# Antibody substitutions at the surface of C2orf76

The surface this antibody covers on human UPF0538 protein C2orf76 centers on a helical stretch, with strand and loop residues at its edges. It mixes charged and polar side chains with nonpolar ones. The binder is an Fv, a pair of heavy-chain and light-chain variable domains.

Target sequence: MAPGEVTITVRLIRSFEHRNFKPVVYHGVNLDQTVKEFIVFLKQDIPLRTNLPPPFRNYKYDALKIIHQAHKSKTNELVLSLEDDERLLLKEDSTLKAAGIASETEIAFFCEEDYKNYKANPISSW

Starting binder: VH: QVQLVQSGAEVKKPGASVKVSCKAFGYGVLQSAIHWVRQAPGQGLEWVGWIRLSDGDTNYAQKFQGRVTMTRDTSISTAYMELSRLRSDDTAVYYCARPGLTSVGLAIWGQGTMVTVSS VL: DIQMTQSPSSVSASVGDRVTIACRASESFDDPLNWYQQRPGKAPQLLIYANDKLESGVPSRFSGSGSGTDFTLTINSLQPEDFATYYCQQYHSWHFTFGGGTKLEIK

Predicted starting complex, target first:
């Protein structure tokens, strides 16, 4: 693995309300790329993943947020924490490194509109 | 700054095989899939298949199933397309192409490799 | 696989004209449609991606529209360098499919 490349997990979130998500592991992720470039890469790659169910391959993911950073404990009863967007929601013009991505970081990939709607009325379906 | 450079023209006889290379240069080249697209003289574009460089997974157009094999060598950032049991209607320019860094369409194309199949 | 039908197969036009090229998919999906320009002897170049988004460096006289099964590429105020062949392309179920092409010729 070249310097500046890491392994990360991307959690694809289809529904916050129904806790509908799937993880995808990405090896060899270059931390010097921008968040915008990584989002475009994910949009290109996810539809090609033959082992993902169709609902996950064709969804309109457009935003990334850190679920947890390496070496930090987490407790979450939610698909994604609704807190700390200013720190954890990735900004398109930052590099992945500047955004705080490191080896074994888990990041959520989701529809920002769905996130905003859920955040305004966070009711889980049981 | 991403470039794709292909191997040179080939002349083959019917029944032979051809292997075309596509070397990628620039930032982030291993993250993407490489697509192969051919164009027979005077004809339109025909998608052959793709290979994902990170893990070598492939998908081929139905027409080429059983005759095409796509491989890669990540150590030199190179994708390969091998077409076997060549026939005269395989005469075409073969392009490799990939998605752009900021767009989802095939923004980056190699220069093309002419493959001529004749007796 | 999706079949992509382009019409017309060729069109003659003059510099300054407005030209519209159609592309029809055999089935309706939410998958993106892209447009490419190919000048004689050159590799294709991406013009429009995701139905209506202009690739960097492409002049604003090019535009794309459509959804479902019906898509169009429009060239406003045709220029001499626009005489080329145009292809639509759609992605579905891991496969890419090109239309048959539309050759734009000078009248």
């Amino acid at each position: 693995m070249a310097p500046g490349e890491v392994t990360i997990t991307v959690r694809l979130i289809r529904s916050f309300e129904h806790r509908n998500f799937k993880p995808v592991v990405y090896h060899g992720v270059n931390l010097d790329q921008t968040v915008k470039e990584f989002i475009v890469f994910l949009k290109q790659d996810i539809p090609l993943r033959t082992n993902l169910p169709p609902p996950f391959r064709n969804y309109k993911y457009d935003a990334l947020k850190i679920i947890h950073q390496a070496h930090k404990s987490k407790t979450n009863e939610l698909v994604l924490s609704l807190e700390d967007d200013e720190r954890l929601l990735l900004k398109e013009d930052s590099t992945l490194k500047a955004a705080g991505i490191a080896s074994e970081t888990e990041i959520a990939f989701f529809c920002e509109e769905d996130y905003k709607n859920y955040k305004a009325n966070p009711i889980s379906s049981w | 700054q991403v470039q794709l450079v292909q191997s040179g023209a080939e002349v083959k006889k019917p029944g032979a095989s051809v292997k075309v290379s596509c070397k990628a240069f620039g930032y982030g080249v291993l993250q993407s899939a490489i697509h192969w697209v051919r164009q027979a003289p005077g004809q339109g574009l025909e998608w052959v298949g793709w290979i994902r460089l990170s893990d070598g997974d492939t998908n081929y157009a139905q027409k080429f199933q059983g005759r095409v094999t796509m491989t890669r060598d990540t150590s030199i950032s190179t994708a390969y397309m091998e077409l076997s049991r060549l026939r005269s209607d395989d005469t075409a320019v073969y392009y490799c192409a990939r998605p752009g860094l900021t767009s989802v369409g095939l923004a980056i194309w190699g220069q093309g490799t002419m493959v001529t199949v004749s007796s | 696989d999706i079949q992509m039908t382009q019409s017309p197969s060729s069109v003659s036009a003059s510099v300054g004209d407005r030209v519209t090229i159609a592309c029809r998919a055999s089935e309706s999906f939410d998958d993106p449609l892209n447009w490419y320009q190919q000048r004689p002897g050159k590799a294709p170049q991406l013009l429009i991606y995701a139905n209506d988004k202009l690739e960097s460096g492409v002049p604003s006289r090019f535009s794309g529209s459509g959804s479902g099964t019906d898509f169009t590429l429009t060239i406003n105020s045709l220029q001499p360098e626009d005489f080329a062949t145009y292809y639509c392309q759609q992605y579905h179920s891991w496969h890419f499919t090109f239309g048959g092409g539309t050759k734009l010729e000078i009248k």

Numbering is sequential along each chain. All structures and binding changes here are computed predictions, and none has been confirmed by measurement.

At the start, the binder's CDR-H1 loop lies by target Asn30, Gln33 and Phe41, CDR-H2 reaches target Asp45 and Leu48, CDR-H3 meets target Gln44, and CDR-L3 covers target Pro47 and Leu48. Each variant is built on, and compared with, the best design so far, called the template.

## 1. Heavy-chain Leu101→His

Does Leu101→His make the binder less sticky toward the target? Yes, it is predicted to be far less sticky.

The CDR-H3 leucine only grazes target Glu37 and Val40, yet with histidine the binder cannot be placed reliably. Such light contacts do not explain the loss, though a polar ring may disturb the loop. Leucine stays.

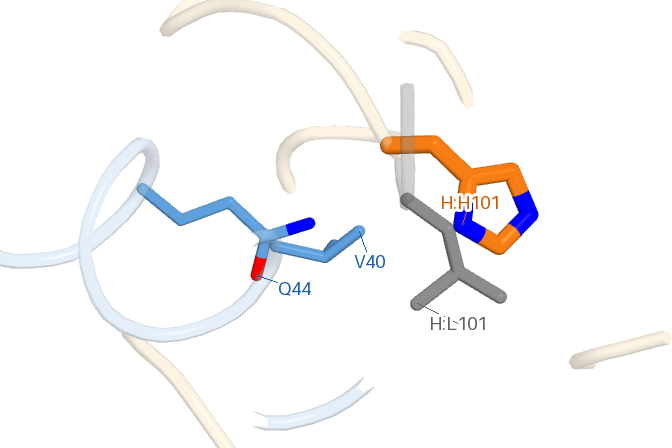
Heavy-chain Leu101→His with target Val40 and Gln44, the old binder overlaid on the new pose (old side chain gray, new one orange, target residues blue). Throughout, dashed lines are the polar contacts of just the one model drawn; some don't hold up in repeat predictions, and the text doesn't count them.

## 2. Light-chain Asp31→Asn

Imagine a binder differing from the template only by Asp31→Asn. How would its affinity compare? Predicted affinity is roughly unchanged.

Both side chains brush target Asn58, so the negative charge seems to matter little at this edge. New contacts elsewhere, including a hydrogen bond from light-chain Trp94 to the backbone of target Leu48, bring no net benefit. The template stands.

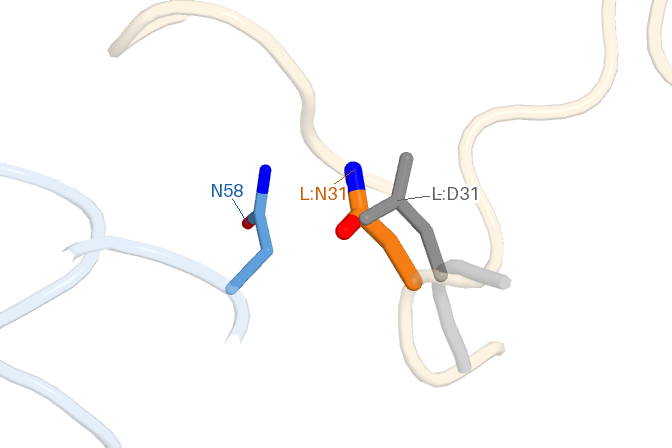
Light-chain Asp31→Asn beside target Asn58.

## 3. Heavy-chain Pro99→Gly / heavy-chain Thr102→Glu / light-chain Trp94→Val

Can these three substitutions be regarded as beneficial? No, together they are predicted to be inconsequential.

In the heavy chain, Gly99 gives up most of proline's contact with target Gln44, Glu102 gains a salt bridge to target Lys36, and Tyr27 loses its hydrogen bonds to the target backbone. Light-chain Val94 meets target Leu48, Thr50 and Arg57, as tryptophan does. Gains and losses may cancel, and the variant is set aside.

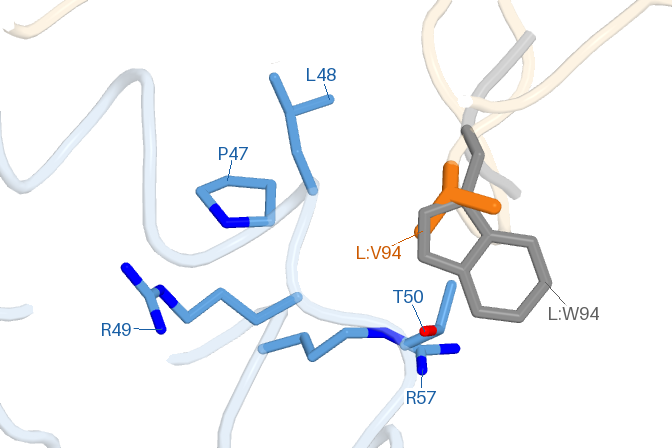
Light-chain Trp94→Val with target Pro47, Leu48, Arg49, Thr50 and Arg57.

## 4. Heavy-chain Gly100→Ser

What is the binding outcome of Gly100→Ser? A predicted reduction.

The glycine backbone hydrogen-bonds to target Gln44, whereas the serine variant has no dependable placement. Glycine allows backbone angles that other residues resist, and this bond may need them. Glycine stays.

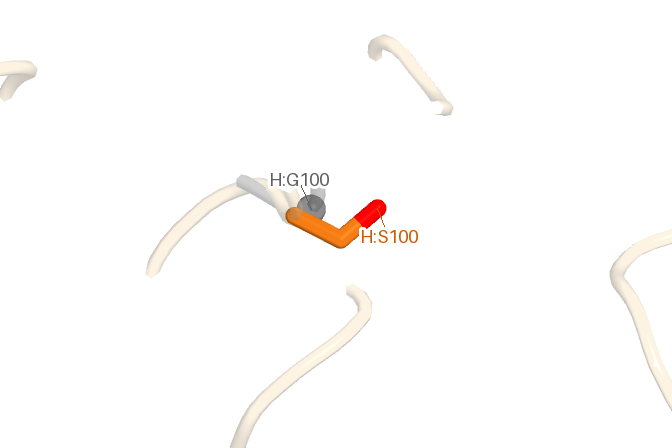
Heavy-chain Gly100→Ser, with no target residue near enough to draw.

## 5. Heavy-chain Gln31→Tyr

Does Gln31→Tyr undermine what the template does well? Yes, predicted binding falls sharply.

Glutamine hydrogen-bonds to target Gln33 and rests against target Phe41. With tyrosine the arrangement of the complex becomes uncertain, perhaps because a bulky ring cannot fit where the flexible amide does. The template is kept.

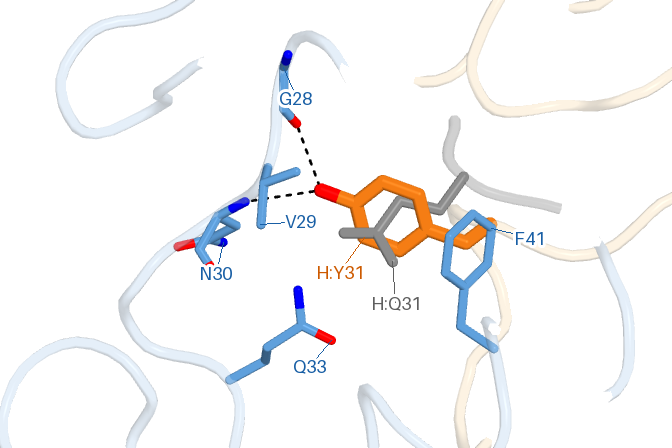
Heavy-chain Gln31→Tyr with target Asn30, Gln33 and Phe41.

## 6. Heavy-chain Trp50→Lys / heavy-chain Pro99→Tyr / light-chain Asp31→Tyr

Is the binder less sticky with these three substitutions? Yes, it is modelled as much less sticky.

In the template, heavy-chain Trp50 lies against target Leu48, heavy-chain Pro99 meets target Gln44, and light-chain Asp31 skims target Asn58. The variant has no trustworthy pose. Charge beside the leucine or crowding in CDR-H3 could be responsible, but the effects cannot be separated. None is kept.

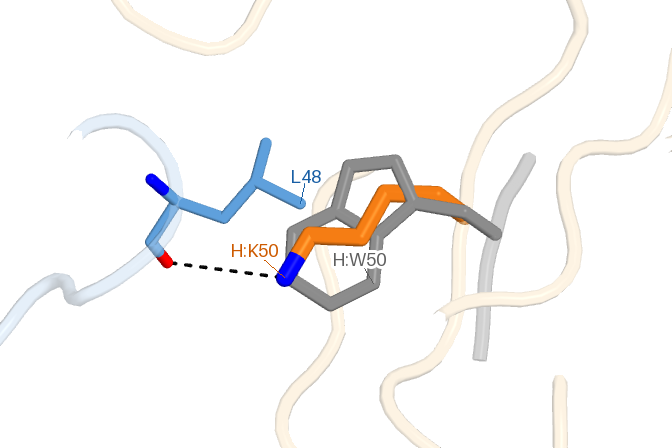
Heavy-chain Trp50→Lys beside target Leu48.

## 7. Heavy-chain Val104→Arg

Suppose only Val104→Arg is introduced. How would affinity compare? It is predicted to be far lower.

The compact valine sits against target Gln44. A long, charged arginine probably fits that space poorly, although the variant's placement is too uncertain to show this. The template is unchanged.

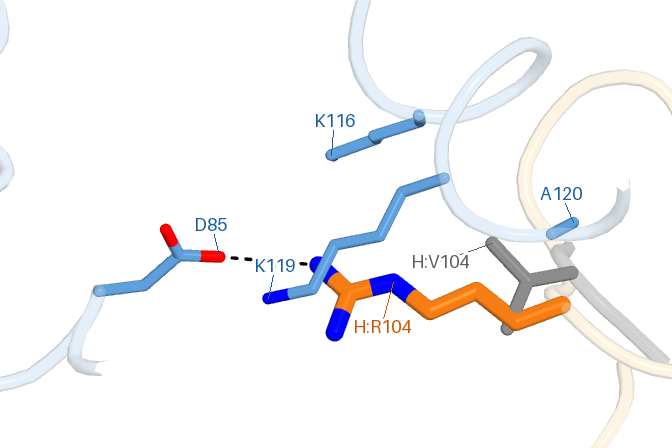
Heavy-chain Val104→Arg with target Asp85, Lys116, Lys119 and Ala120, the old binder overlaid on the new pose.

## 8. Heavy-chain Tyr27→Arg / Gln31→Val / Gly100→Asp

Does this heavy-chain trio help engage the target? No, it is predicted to be highly detrimental.

All three original residues make hydrogen bonds: Tyr27 to the backbone of target Asp32 and Gln33, Gln31 to target Gln33, and Gly100 to target Gln44. Replacing them leaves no well-defined complex, and no single substitution can take the blame. All are dropped.

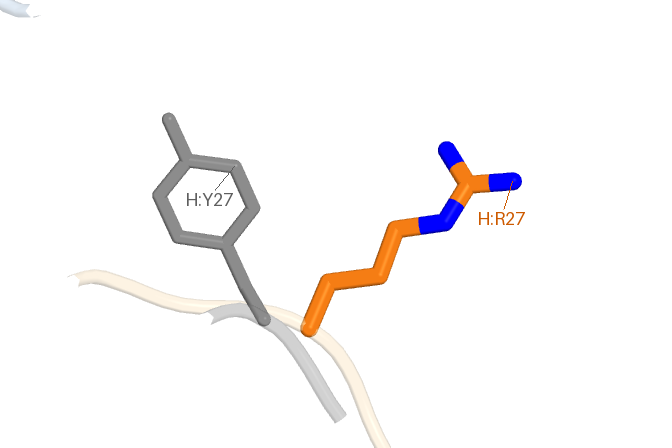
Heavy-chain Tyr27→Arg, the old binder overlaid on the new pose, with no target residue near enough to draw.

## 9. Heavy-chain Arg52→Asn

What does Arg52→Asn do to binding? It brings a large predicted reduction.

Arginine forms a salt bridge with target Asp45, despite the nearby positive charge of target Arg49. Short, neutral asparagine cannot supply that pairing, which may be why the variant finds no reliable position. Arginine stays.

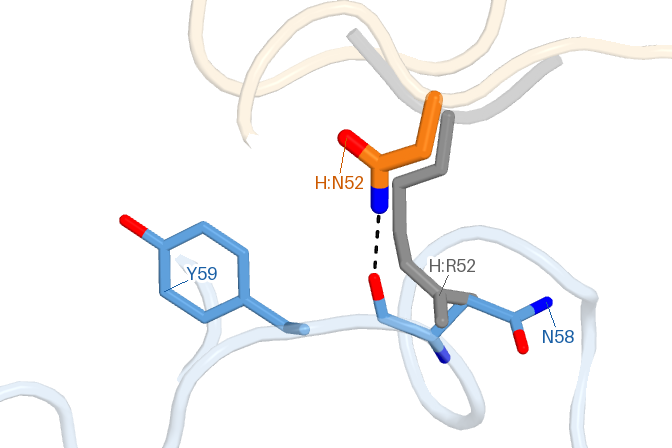
Heavy-chain Arg52→Asn with target Asn58 and Tyr59, the old binder overlaid on the new pose.

## 10. Heavy-chain Pro99→Gly

Does Pro99→Gly alone undermine the template? No, it builds on it, with a large predicted gain.

Contact with target Gln44 dwindles at this position, and heavy-chain Gln31 loses its hydrogen bond to target Gln33, so the contacts do not explain the gain. Glycine may let CDR-H3 settle into a less strained shape. Its companions in variant 3 apparently mask this benefit. This variant becomes the template.

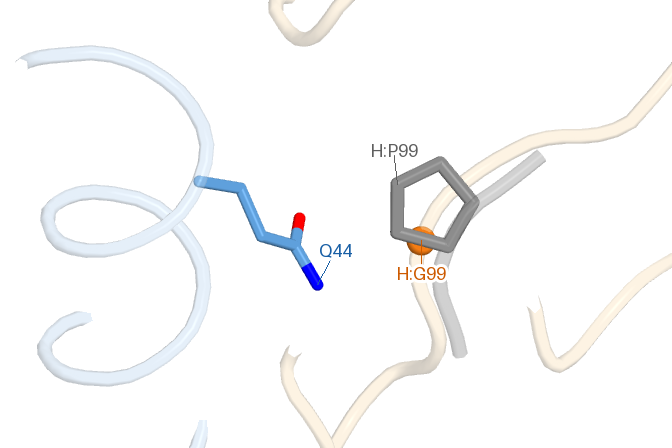
Heavy-chain Pro99→Gly beside target Gln44.

## 11. Heavy-chain Val29→Leu

Does Val29→Leu leave the binder less sticky? No, it is predicted to be about equally sticky.

Neither residue keeps a consistent contact with the target, which may explain the tolerance. Nearby heavy-chain Gln31 gains hydrogen bonds to target Gln33 and the backbone of target Asn30, without net advantage. Valine stays.

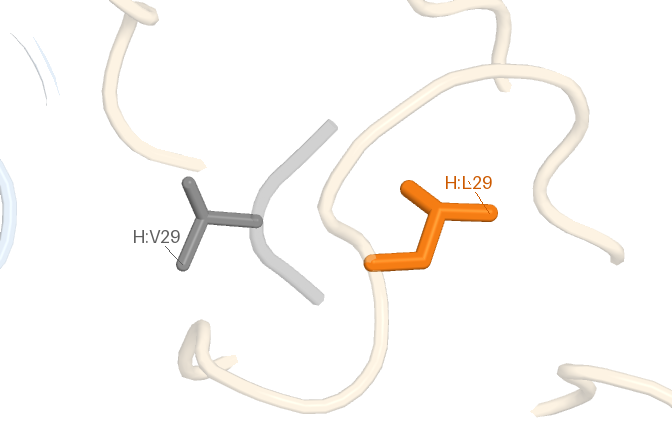
Heavy-chain Val29→Leu, the old binder overlaid on the new pose, with no target residue near enough to draw.

## 12. Heavy-chain Val29→Phe / heavy-chain Ser103→Phe / light-chain Tyr91→Val

Picture the template with these three substitutions. How would affinity compare? Computed affinity is far lower.

In the template, the heavy-chain Ser103 backbone hydrogen-bonds to target Gln44, while light-chain Tyr91 covers target Pro47 and Leu48 and bonds to that proline's backbone. The variant cannot be positioned with confidence. Added bulk in the heavy-chain loops and lost light-chain contact are both plausible causes. The template holds.

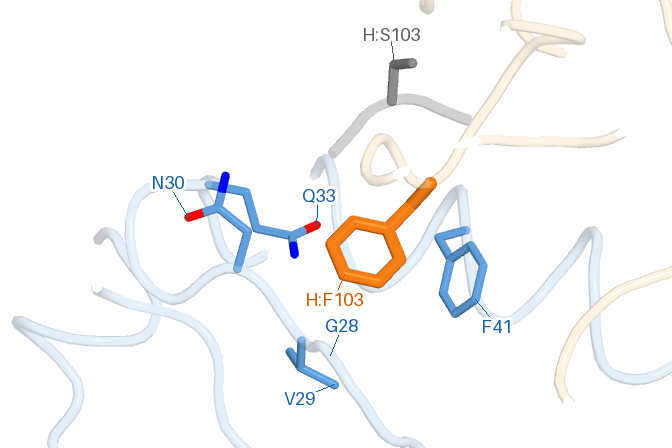
Heavy-chain Ser103→Phe with target Asn30, Gln33 and Phe41, the old binder overlaid on the new pose.

## 13. Heavy-chain Val104→Pro / light-chain Tyr91→Arg / light-chain Trp94→Ile

Can this combination be regarded as beneficial? Yes, predicted binding improves.

Each new residue keeps part of its predecessor's footprint: heavy-chain Pro104 on target Gln44, light-chain Arg91 on target Pro47, and light-chain Ile94 on target Leu48 and Thr50. Light-chain Phe96 now reaches target Leu48, while heavy-chain Ser103 loses its bond to target Gln44. Repacking around the leucine may help, but the gain belongs to the set. All three enter the template.

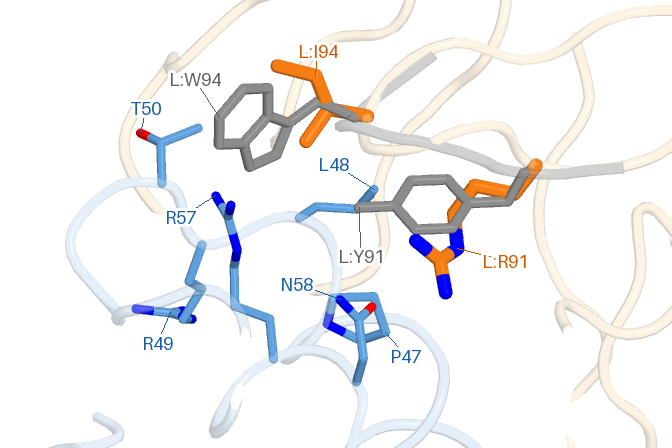
Light-chain Trp94→Ile / Tyr91→Arg with target Pro47, Leu48, Thr50 and Arg57.

## 14. Heavy-chain Gly99→Pro

What is the binding outcome of Gly99→Pro? Predicted binding weakens.

Proline again presses against target Gln44, and heavy-chain Arg52 gains a salt bridge to target Asp45. However, hydrogen bonds vanish from heavy-chain Tyr27 to target Glu37 and from heavy-chain Gln31 and Arg52 to the target backbone. As in variant 10, loop freedom seems to outweigh direct contact here. Glycine stays.

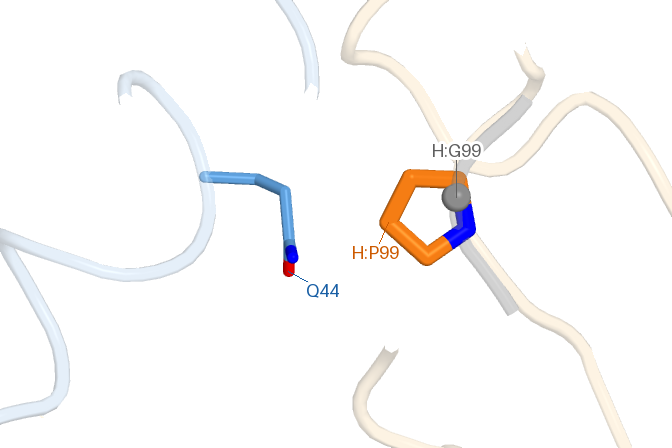
Heavy-chain Gly99→Pro beside target Gln44.

## 15. Light-chain Arg91→Tyr

Does Arg91→Tyr undermine the template's hold on the target? Yes, the predicted loss is large.

Both residues lie against target Pro47, so that contact does not explain the difference. With tyrosine, heavy-chain Pro104 leaves target Gln44, and heavy-chain Tyr27 and Gln31 lose hydrogen bonds, although heavy-chain Arg52 pairs with target Asp45. Arginine may help seat the neighboring CDR-H3 in this template, and it is retained.

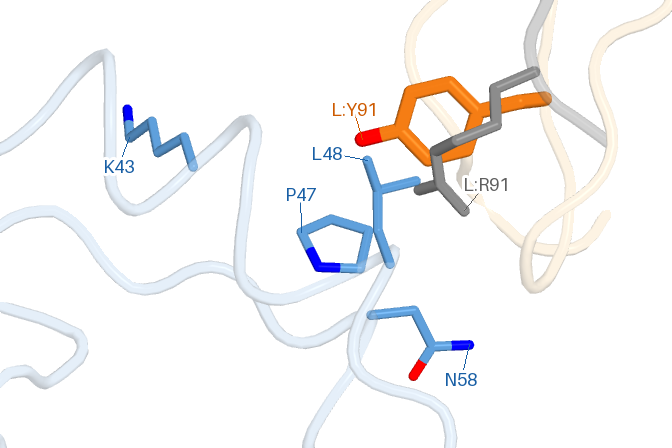
Light-chain Arg91→Tyr with target Lys43, Pro47, Leu48 and Asn58.

## 16. Light-chain Ile94→Val

With Ile94→Val, does the binder become less sticky? No, it is predicted to be slightly stickier.

Valine, one carbon smaller, keeps the contact with target Leu48 and gives up the one with target Thr50. A compact nonpolar group appears sufficient here, though the contacts offer no clear reason for the small gain. Val94 joins the template.

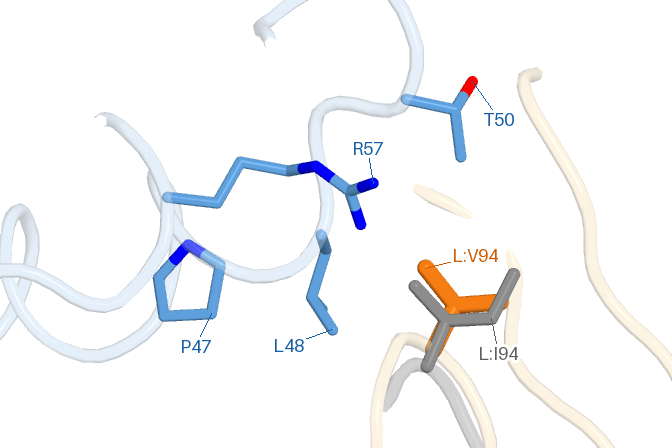
Light-chain Ile94→Val with target Pro47, Leu48, Thr50 and Arg57.

## 17. Heavy-chain Thr102→Glu

Imagine Thr102→Glu as the only change. How would affinity compare? It is expected to be about the same.

Threonine lightly brushes target Lys36, Glu37 and Val40. Glutamate lies against the like-charged target Glu37, without the salt bridge seen in variant 3. Repulsion may offset the added contact and the bonds that heavy-chain Tyr27 regains to the target backbone. Threonine stays.

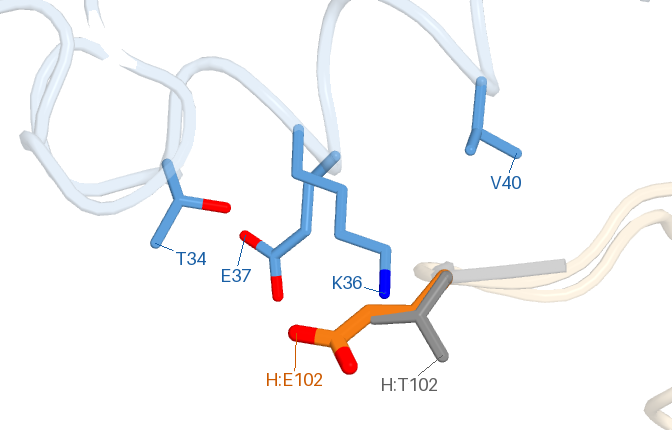
Heavy-chain Thr102→Glu with target Thr34, Lys36, Glu37 and Val40.

## 18. Heavy-chain Gly28→Ser

Is Gly28→Ser beneficial for engaging the target? No, its predicted effect is negligible.

Glycine grazes target Asn30, and serine adds only a faint touch on target Gln33. Neighboring heavy-chain Tyr27 trades its hydrogen bond to target Glu37 for bonds to the target backbone, and light-chain Asp30 loses contact with target Asn58. The exchange seems even, and the template is kept.

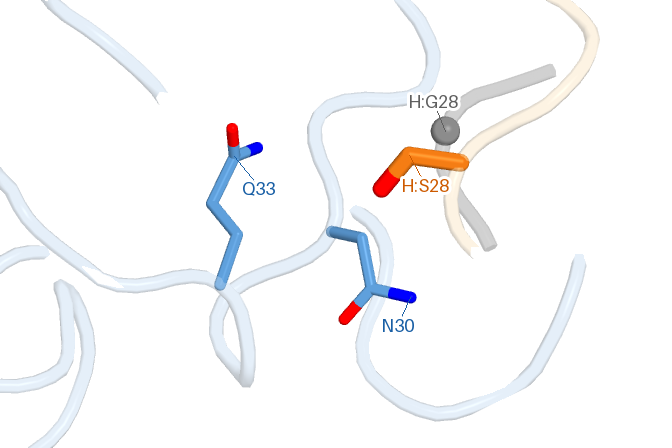
Heavy-chain Gly28→Ser with target Asn30 and Gln33.

## What this target wants from a binder

The best design is variant 16, predicted to bind far better than the start, with a confidently modelled interface. It carries heavy-chain Pro99→Gly / Val104→Pro and light-chain Tyr91→Arg / Trp94→Val.

Final binder: VH: QVQLVQSGAEVKKPGASVKVSCKAFGYGVLQSAIHWVRQAPGQGLEWVGWIRLSDGDTNYAQKFQGRVTMTRDTSISTAYMELSRLRSDDTAVYYCARGGLTSPGLAIWGQGTMVTVSS VL: DIQMTQSPSSVSASVGDRVTIACRASESFDDPLNWYQQRPGKAPQLLIYANDKLESGVPSRFSGSGSGTDFTLTINSLQPEDFATYYCQQRHSVHFTFGGGTKLEIK

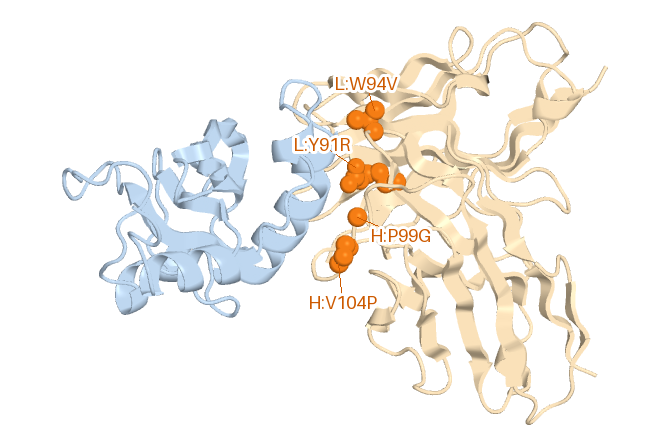
The whole final complex, target pale blue and binder pale orange, with side chains that differ from the start as orange spheres.

Around target Gln44, the predictions favor a CDR-H3 that offers backbone hydrogen bonds, here from heavy-chain Gly100 and Gly105. They prefer glycine to proline at heavy-chain position 99, and a compact nonpolar residue at 104.

At target Pro47 and Leu48, the favored design places light-chain Arg91 against the proline and surrounds the leucine with nonpolar side chains: heavy-chain Trp50 and light-chain Val94 and Phe96. The predictions also favor a positive heavy-chain Arg52 opposite target Asp45, and heavy-chain Gln31 beside target Phe41. Heavy-chain Tyr27 covers target Asn30 and Gln33, although, like Trp50, it is never changed alone.

The predictions argue against tyrosine at heavy-chain 31, asparagine at 52, serine at 100, histidine at 101 and arginine at 104, and against restoring light-chain Tyr91 in the remodelled interface. Modest changes at heavy-chain 28, 29 and 102 or light-chain 31 matter little. Extra contacts alone are a poor guide on this surface, where the largest predicted gain comes from removing a side chain.